A nanobody on the strand-and-helix face of PilG

The target is the twitching motility protein PilG, and the binder is a nanobody. The surface it covers has two characters. Down the middle runs a β-strand rich in valine, greasy in its side chains but with backbone groups still open to hydrogen bonding. On either side lie helices that bring polar and charged residues, among them an arginine on one flank and several acids on the other. A binder here has to satisfy both the greasy centre and the charged rim. The structures and binding effects described below are all computed estimates, and only experiments could confirm them.

Target sequence: MRLQRICLVDDARAMQTLANRVLVQQLGKELVVASNGFEALDVINTTEPDACFIDVDMPELNGLQLVSIIRANPKFEKMPIAMLSSAASIFDHQKGLIAGADRYLTKPFSKDSIEAALKEMEAMYE

Starting nanobody sequence: EVQLLESGGGLVQAGDSLRLSCAASGRTSTILTMGWFRQAPGKEREFVAAIRLIGGSTYYADSVKGRFTISRDNAKNTVYLQMNSLKPEDTAIYYCAATNIFSSSGLDLEEDYYYWGQGTQVTVSS

Backbone model:
């Protein structure tokens, strides 16, 4: 209920397809997708999603920079953010938490890992 | 789910104008881009035009630039394709398409569109 609209920031077609299949078709959520950090700012401000999945490795405005900008807006101070990474580095995880992200999900992603992340994010709205 | 309904097709003579409409209904809150594709008999479906519903940026195939204009109403649930200076080569079934993907580089690949109308026939006689 509270996490009804989800934003995905990822330019990988495979991830966009997976997110549409799992979040929209299987879980009945609303999904908006941006393909880079600058587009994501427009989408997030306009659609006001309940939670975001943000790819770490994006050109020009990377995922960590994007999270920092999102958190500067009080409207999104408590919005759950999960970072998506192909690397399980402890240093990348710490950088994400410093930037304001709540979780990391390591690729490859699955229906189960996306669903588990959503349940944890919904618990944050307690 | 999103439903798209095209209208405005018909038979016209070369040099005439025609205006197509596409009305979106259902769960339209996540639609970020709408566009038009067309398919002539015996050919593959090709991109015609798209409009981003955030910001209103438009994109056109080279073959229609300067002759066709895509636009939307203030309610953001209907898009139009104004087709001027029509040629016999414009004869095709025109499909409205929509996606929850926001892209600044244009969305000219039909695989990025998740919702499709049934199509409306445009026939331009010489």
């Amino acid at each position: 209920m509270r996490l009804q609209r989800i934003c995905l920031v990822d330019d990988a077609r495979a991830m966009q397809t997976l997110a549409n299949r799992v979040l929209v078709q299987q879980l009945g959520k609303e999904l908006v997708v941006a393909s880079n950090g600058f587009e994501a700012l427009d989408v997030i401000n306009t659609t006001e999603p309940d939670a975001c999945f943000i790819d770490v490795d994006m050109p020009e405005l990377n995922g960590l920079q994007l999270v920092s900008i999102i958190r500067a807006n009080p409207k999104f101070e408590k919005m759950p953010i999960a970072m998506l990474s192909s690397a399980a580095s402890i240093f990348d995880h710490q950088k994400g938490l410093i930037a304001g992200a709540d979780r990391y999900l390591t690729k490859p992603f699955s229906k189960d890992s996306i669903e588990a992340a959503l349940k944890e994010m919904e618990a944050m709205y307690e | 789910e999103v439903q798209l309904l095209e209208s405005g097709g018909g038979l016209v003579q070369a040099g005439d104008s025609l205006r197509l409409s596409c009305a979106a209904s259902g769960r339209t809150s996540t639609i970020l881009t709408m566009g038009w594709f067309r398919q002539a008999p015996g050919k593959e479906r090709e991109f015609v035009a798209a409009i981003r519903l955030i910001g209103g940026s438009t994109y056109y195939a080279d073959s229609v630039k300067g002759r066709f204009t895509i636009s939307r109403d203030n309610a953001k649930n209907t898009v139009y394709l104004q087709m001027n200076s029509l040629k016999p080569e414009d004869t095709a079934i025109y499909y409205c398409a929509a996606t929850n993907i926001f892209s600044s580089s244009g969305l000219d690949l039909e695989e990025d569109y998740y919702y499709w109308g049934q199509g409306t026939q445009v026939t331009v006689s010489s």

Residues are numbered sequentially along each chain, not by an antibody scheme. In the starting model, CDR3 of the nanobody lies along the target strand E30 to A34. Its N100 and F102 both pair through their backbones with target V33, while D112 forms a salt bridge with target R13. CDR1 covers the start of the strand, and I54 of CDR2 rests on target T46. Each step below tries a mutation on the parent sequence, meaning the best design so far.

The first step is I101L, in CDR3. The parent I101 sits against target V33, a small greasy contact in the middle of the strand. For binding to the target, I101L is predicted to be harmful. The model gives no dependable placement for L101, so its contacts cannot be described. Leucine is as greasy as isoleucine and about as large, so the difference probably lies in the shape of the side chain. The parent keeps I101.

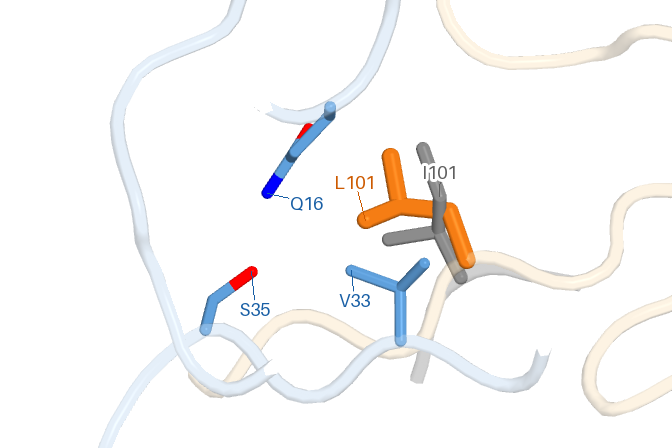
Mutation I101L near target residues Q16, V33 and S35, with the old side chain in gray, the new one in orange and the target in blue; the variant is laid onto the earlier design's pose. Only one of the repeated predictions is pictured each time, with dashes for its possible hydrogen bonds; some don't hold up in repeat predictions, and the text doesn't count them.

The next step is F102Y, one position along the same loop. F102 pairs with target V33 through its backbone, and its ring lies against target E39 and V43. Scoring F102Y suggests better binding to the target, and the mutation is carried forward. Y102 keeps every one of those contacts, so the contact pattern alone does not explain the gain. What tyrosine adds is a hydroxyl group, which may suit a ring lying partly against an acid.

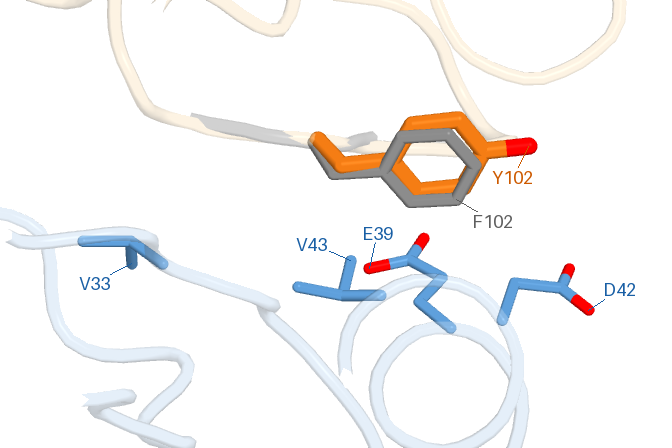
Mutation F102Y beside target residues V33, E39, D42 and V43.

N100T follows, still in CDR3. N100 is among the busiest residues of the interface: its side chain hydrogen-bonds to target N20 and to the backbone of target L31, it rests against L31, and its own backbone pairs with V33. In simulations of the complex with the target, the N100T variant is predicted to bind far less favorably than the parent sequence. T100 has no reliable modelled position. Threonine is shorter and has no amide, so it probably cannot replace both side-chain hydrogen bonds. N100 stays.

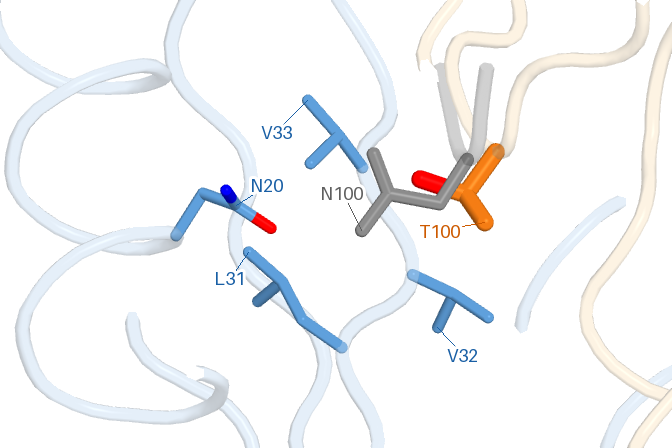
Mutation N100T among target residues N20, L31, V32 and V33.

The fourth step moves to CDR1 with S29W. S29 is small and polar, and it hydrogen-bonds to target R5 and E30. For binding to the target, S29W is predicted to be beneficial, and W29 joins the parent sequence. The new ring spreads over target R5, E30, L31, V32, T47 and P49, and its side chain hydrogen-bonds to the backbone of T47. Nearby, the binder's R27 now rests against E30, while T30 trades its looser contacts for a hydrogen bond to the backbone of L31. The broad aromatic surface probably more than repays the loss of serine's two hydrogen bonds.

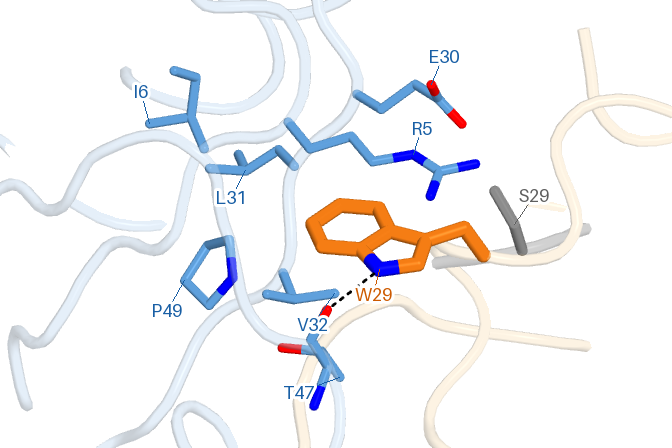
Mutation S29W over target residues R5, I6, E30, L31, V32, T47 and P49.

W29D tests the same position again, replacing that wide tryptophan contact and its hydrogen bond to T47 with a short acid. Scoring W29D suggests much poorer binding to the target. D29 only grazes target R5. R27 of the binder loses its contact with target E30 and T30 loses its hydrogen bond to L31, though T30 and S104 pick up contacts with E30 and E39 respectively. A small charged group probably cannot cover the area tryptophan did. W29 is retained.

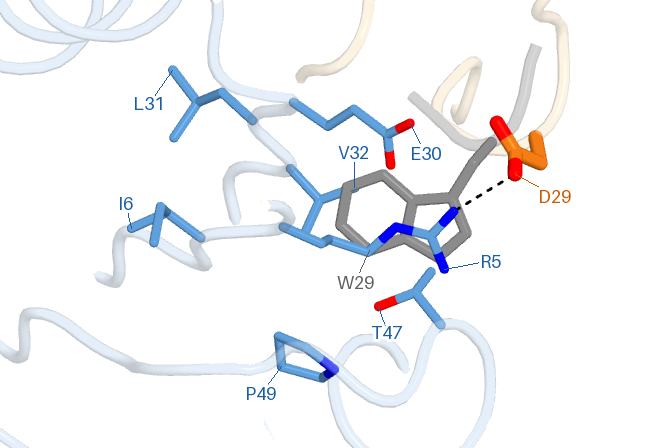
Mutation W29D facing target residues R5, I6, E30, L31, V32, T47 and P49.

The step after that is S103V, in CDR3. S103 makes only slight contact with target S35 and E39. In simulations of the complex with the target, the S103V variant is predicted to bind less favorably than the parent sequence. V103 still has no more than a faint contact with E39. Valine is bulkier than serine and cannot hydrogen-bond through its side chain, and either change could matter beside an acid; the contacts do not say which. S103 remains.

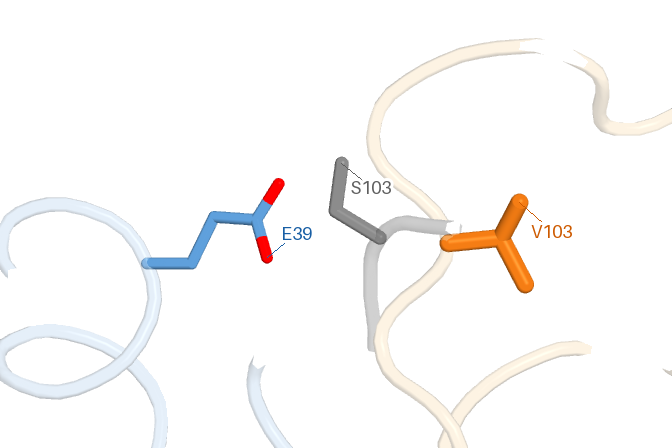
Mutation S103V close to target residue E39.

L32A returns to CDR1. L32 fills a greasy spot against target V32 and V43. For binding to the target, L32A is predicted to be very harmful. The model does not place A32 with confidence. Alanine keeps the greasy character but loses most of the bulk, so the two valines are probably left poorly covered. The parent keeps L32.

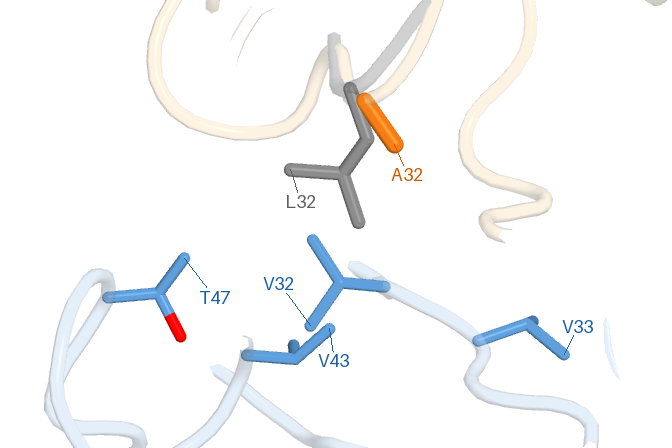
Mutation L32A near target residues V32, V33, V43 and T47, with the variant laid onto the earlier design's pose.

W29E gives position 29 a longer acid, again at the expense of the tryptophan's broad contact and its hydrogen bond to T47. Scoring W29E suggests poorer binding to the target. E29 sits close to target E30, which carries the same negative charge. T30 of the binder regains its contacts with E30, L31 and V32, but its hydrogen bond to L31 and R27's contact with E30 are gone. Repulsion between the two acids, added to the lost aromatic surface, is a likely cause. W29 stays in place.

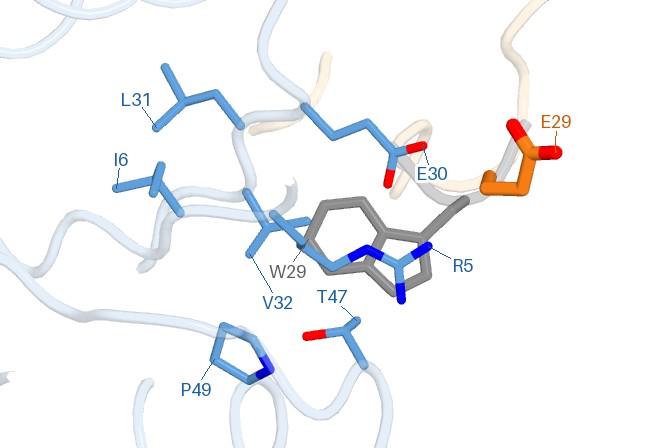
Mutation W29E by target residues R5, I6, E30, L31, V32, T47 and P49.

S103Y puts a large aromatic ring where S103 lightly meets target S35 and E39. In simulations of the complex with the target, the S103Y variant is predicted to bind far less favorably than the parent sequence. Y103 meets the same two residues just as lightly, so the added ring gains nothing visible. Its size may be poorly accommodated here, which would also fit the result for valine. Serine is kept.

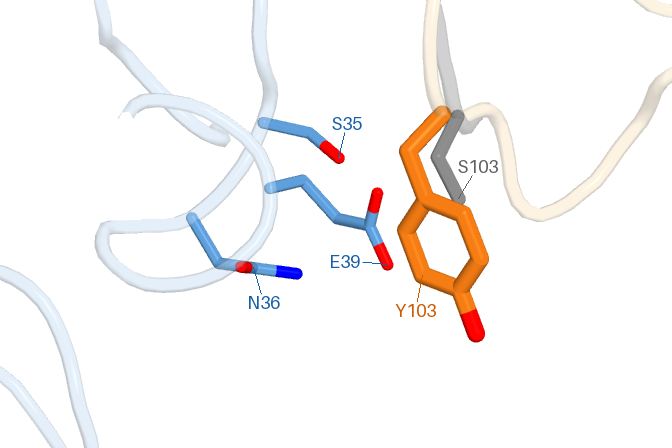
Mutation S103Y near target residues S35, N36 and E39.

L109I comes next, farther along CDR3, where L109 comes only just within reach of target R13. For binding to the target, L109I is predicted to be inconsequential. I109 has the same marginal contact, as might be expected when one greasy side chain replaces another of similar size at the edge of the interface. The parent sequence is unchanged.

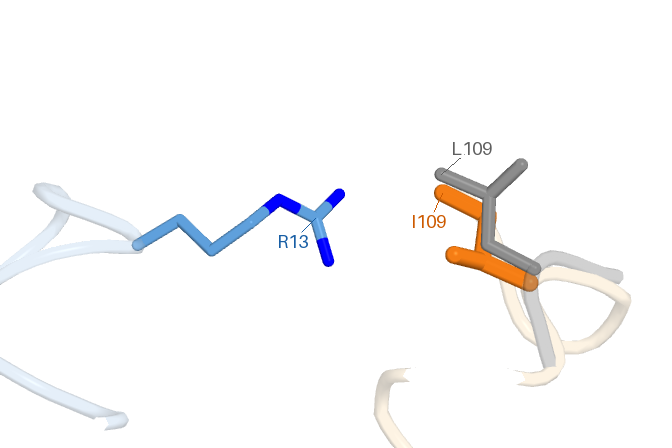
Mutation L109I near target residue R13.

L109P is a different kind of change at the same place, since proline restricts the backbone. The residue it replaces has the same marginal contact with target R13. Scoring L109P suggests essentially unchanged binding to the target. P109 stays just within reach of R13, and the model suggests that this part of the loop tolerates proline. L109 is nevertheless kept.

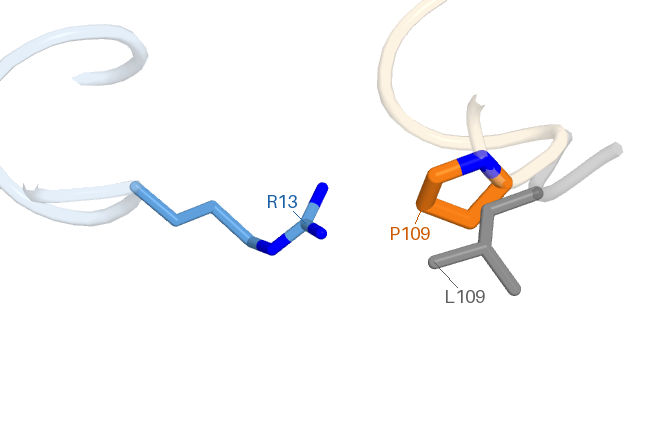
Mutation L109P near target residue R13.

Y113F removes a hydroxyl group near the end of CDR3. Y113 has no steady contact with the target, although its neighbours D112 and Y114 do. In simulations of the complex with the target, the Y113F variant is predicted to bind more favorably than the parent sequence, and F113 is carried forward. F113 has no steady target contact either, so the contacts leave the gain unexplained. An effect within the nanobody itself is possible.

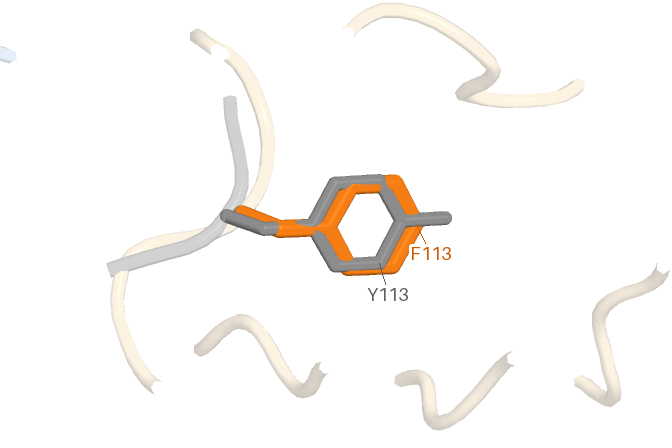
Mutation Y113F in the nanobody, with no target residue close enough to be drawn.

T30Q lengthens a CDR1 side chain that hydrogen-bonds to the backbone of target L31. For binding to the target, T30Q is predicted to be inconsequential. Q30 keeps that hydrogen bond and also rests against target E30. Both side chains are polar and can make the key bond, and the extra contact appears to add little. T30 stays.

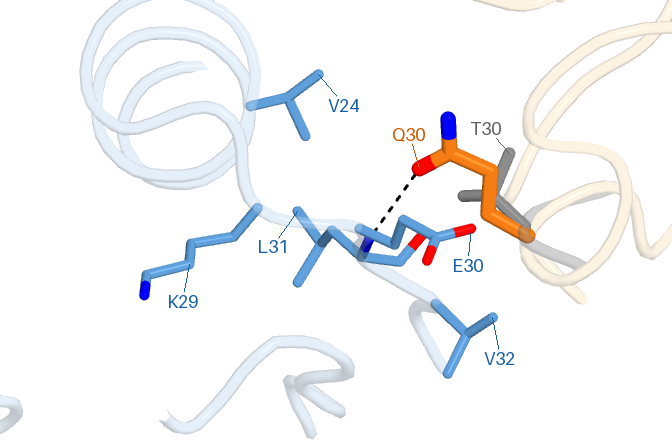
Mutation T30Q among target residues V24, K29, E30, L31 and V32.

S103Y is then tried again, now with F113 in the background. S103 here has only a faint contact with target E39. Scoring S103Y suggests much poorer binding to the target, as before. This time Y103 does rest against target S35, and S104 gains contact with E39, but T30 loses its hydrogen bond to the backbone of L31. The new contact evidently does not compensate in the model, and bulk at this position is again the likely problem. S103 remains.

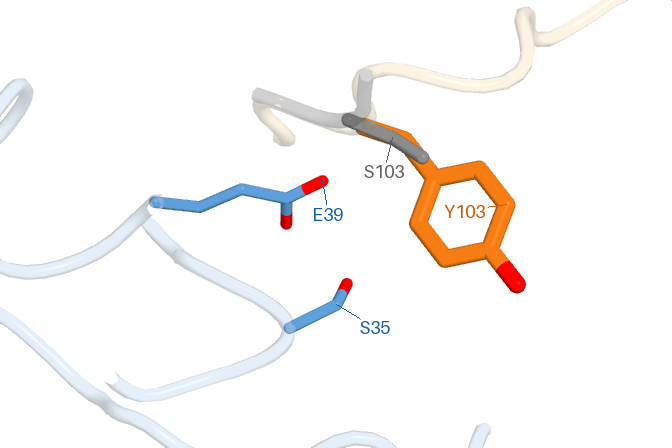
Mutation S103Y, in the background carrying F113, near target residues S35 and E39.

S105A removes a hydroxyl group from a CDR3 residue that comes only marginally near target E39. In simulations of the complex with the target, the S105A variant is predicted to bind about as favorably as the parent sequence. A105 has no steady contact with the target, so there was probably little to lose. S105 is kept.

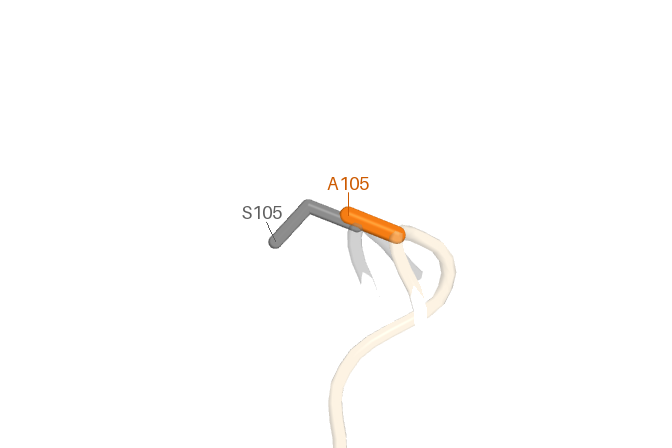
Mutation S105A in CDR3, with no target residue close enough to be drawn.

The best design therefore carries three mutations, F102Y, S29W and Y113F, and is predicted to bind far better than the starting nanobody.

Final nanobody sequence: EVQLLESGGGLVQAGDSLRLSCAASGRTWTILTMGWFRQAPGKEREFVAAIRLIGGSTYYADSVKGRFTISRDNAKNTVYLQMNSLKPEDTAIYYCAATNIYSSSGLDLEEDFYYWGQGTQVTVSS

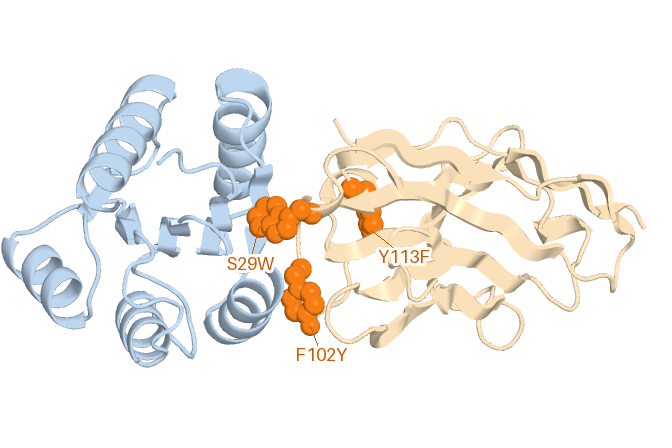
The whole final complex, with the target in pale blue, the nanobody in pale orange and the side chains that differ from the start as orange spheres.

Taken together, the predictions favor a binder that pairs with the target strand and covers its greasy side chains. At position 100, they favor asparagine, which reaches both N20 and the backbone of L31; threonine is a poor substitute. Positions 101 and 32 call for well-fitted greasy side chains, isoleucine against V33 and leucine against V32 and V43. Position 102 suits an aromatic residue, with tyrosine preferred to phenylalanine. Position 29 favors a broad aromatic such as tryptophan over serine, and acids are best avoided there, so close to E30. Acids belong instead on the opposite flank, where E111 and D112 both form salt bridges with R13 in the final model, though neither was varied. Position 103 is best left small, since valine and tyrosine are both predicted to weaken binding. Positions 30, 105 and 109 tolerate the few changes tried, which makes them less promising places to seek gains. Phenylalanine at 113 is also favored, but for a reason the contacts do not show, so it is the least transferable of these lessons.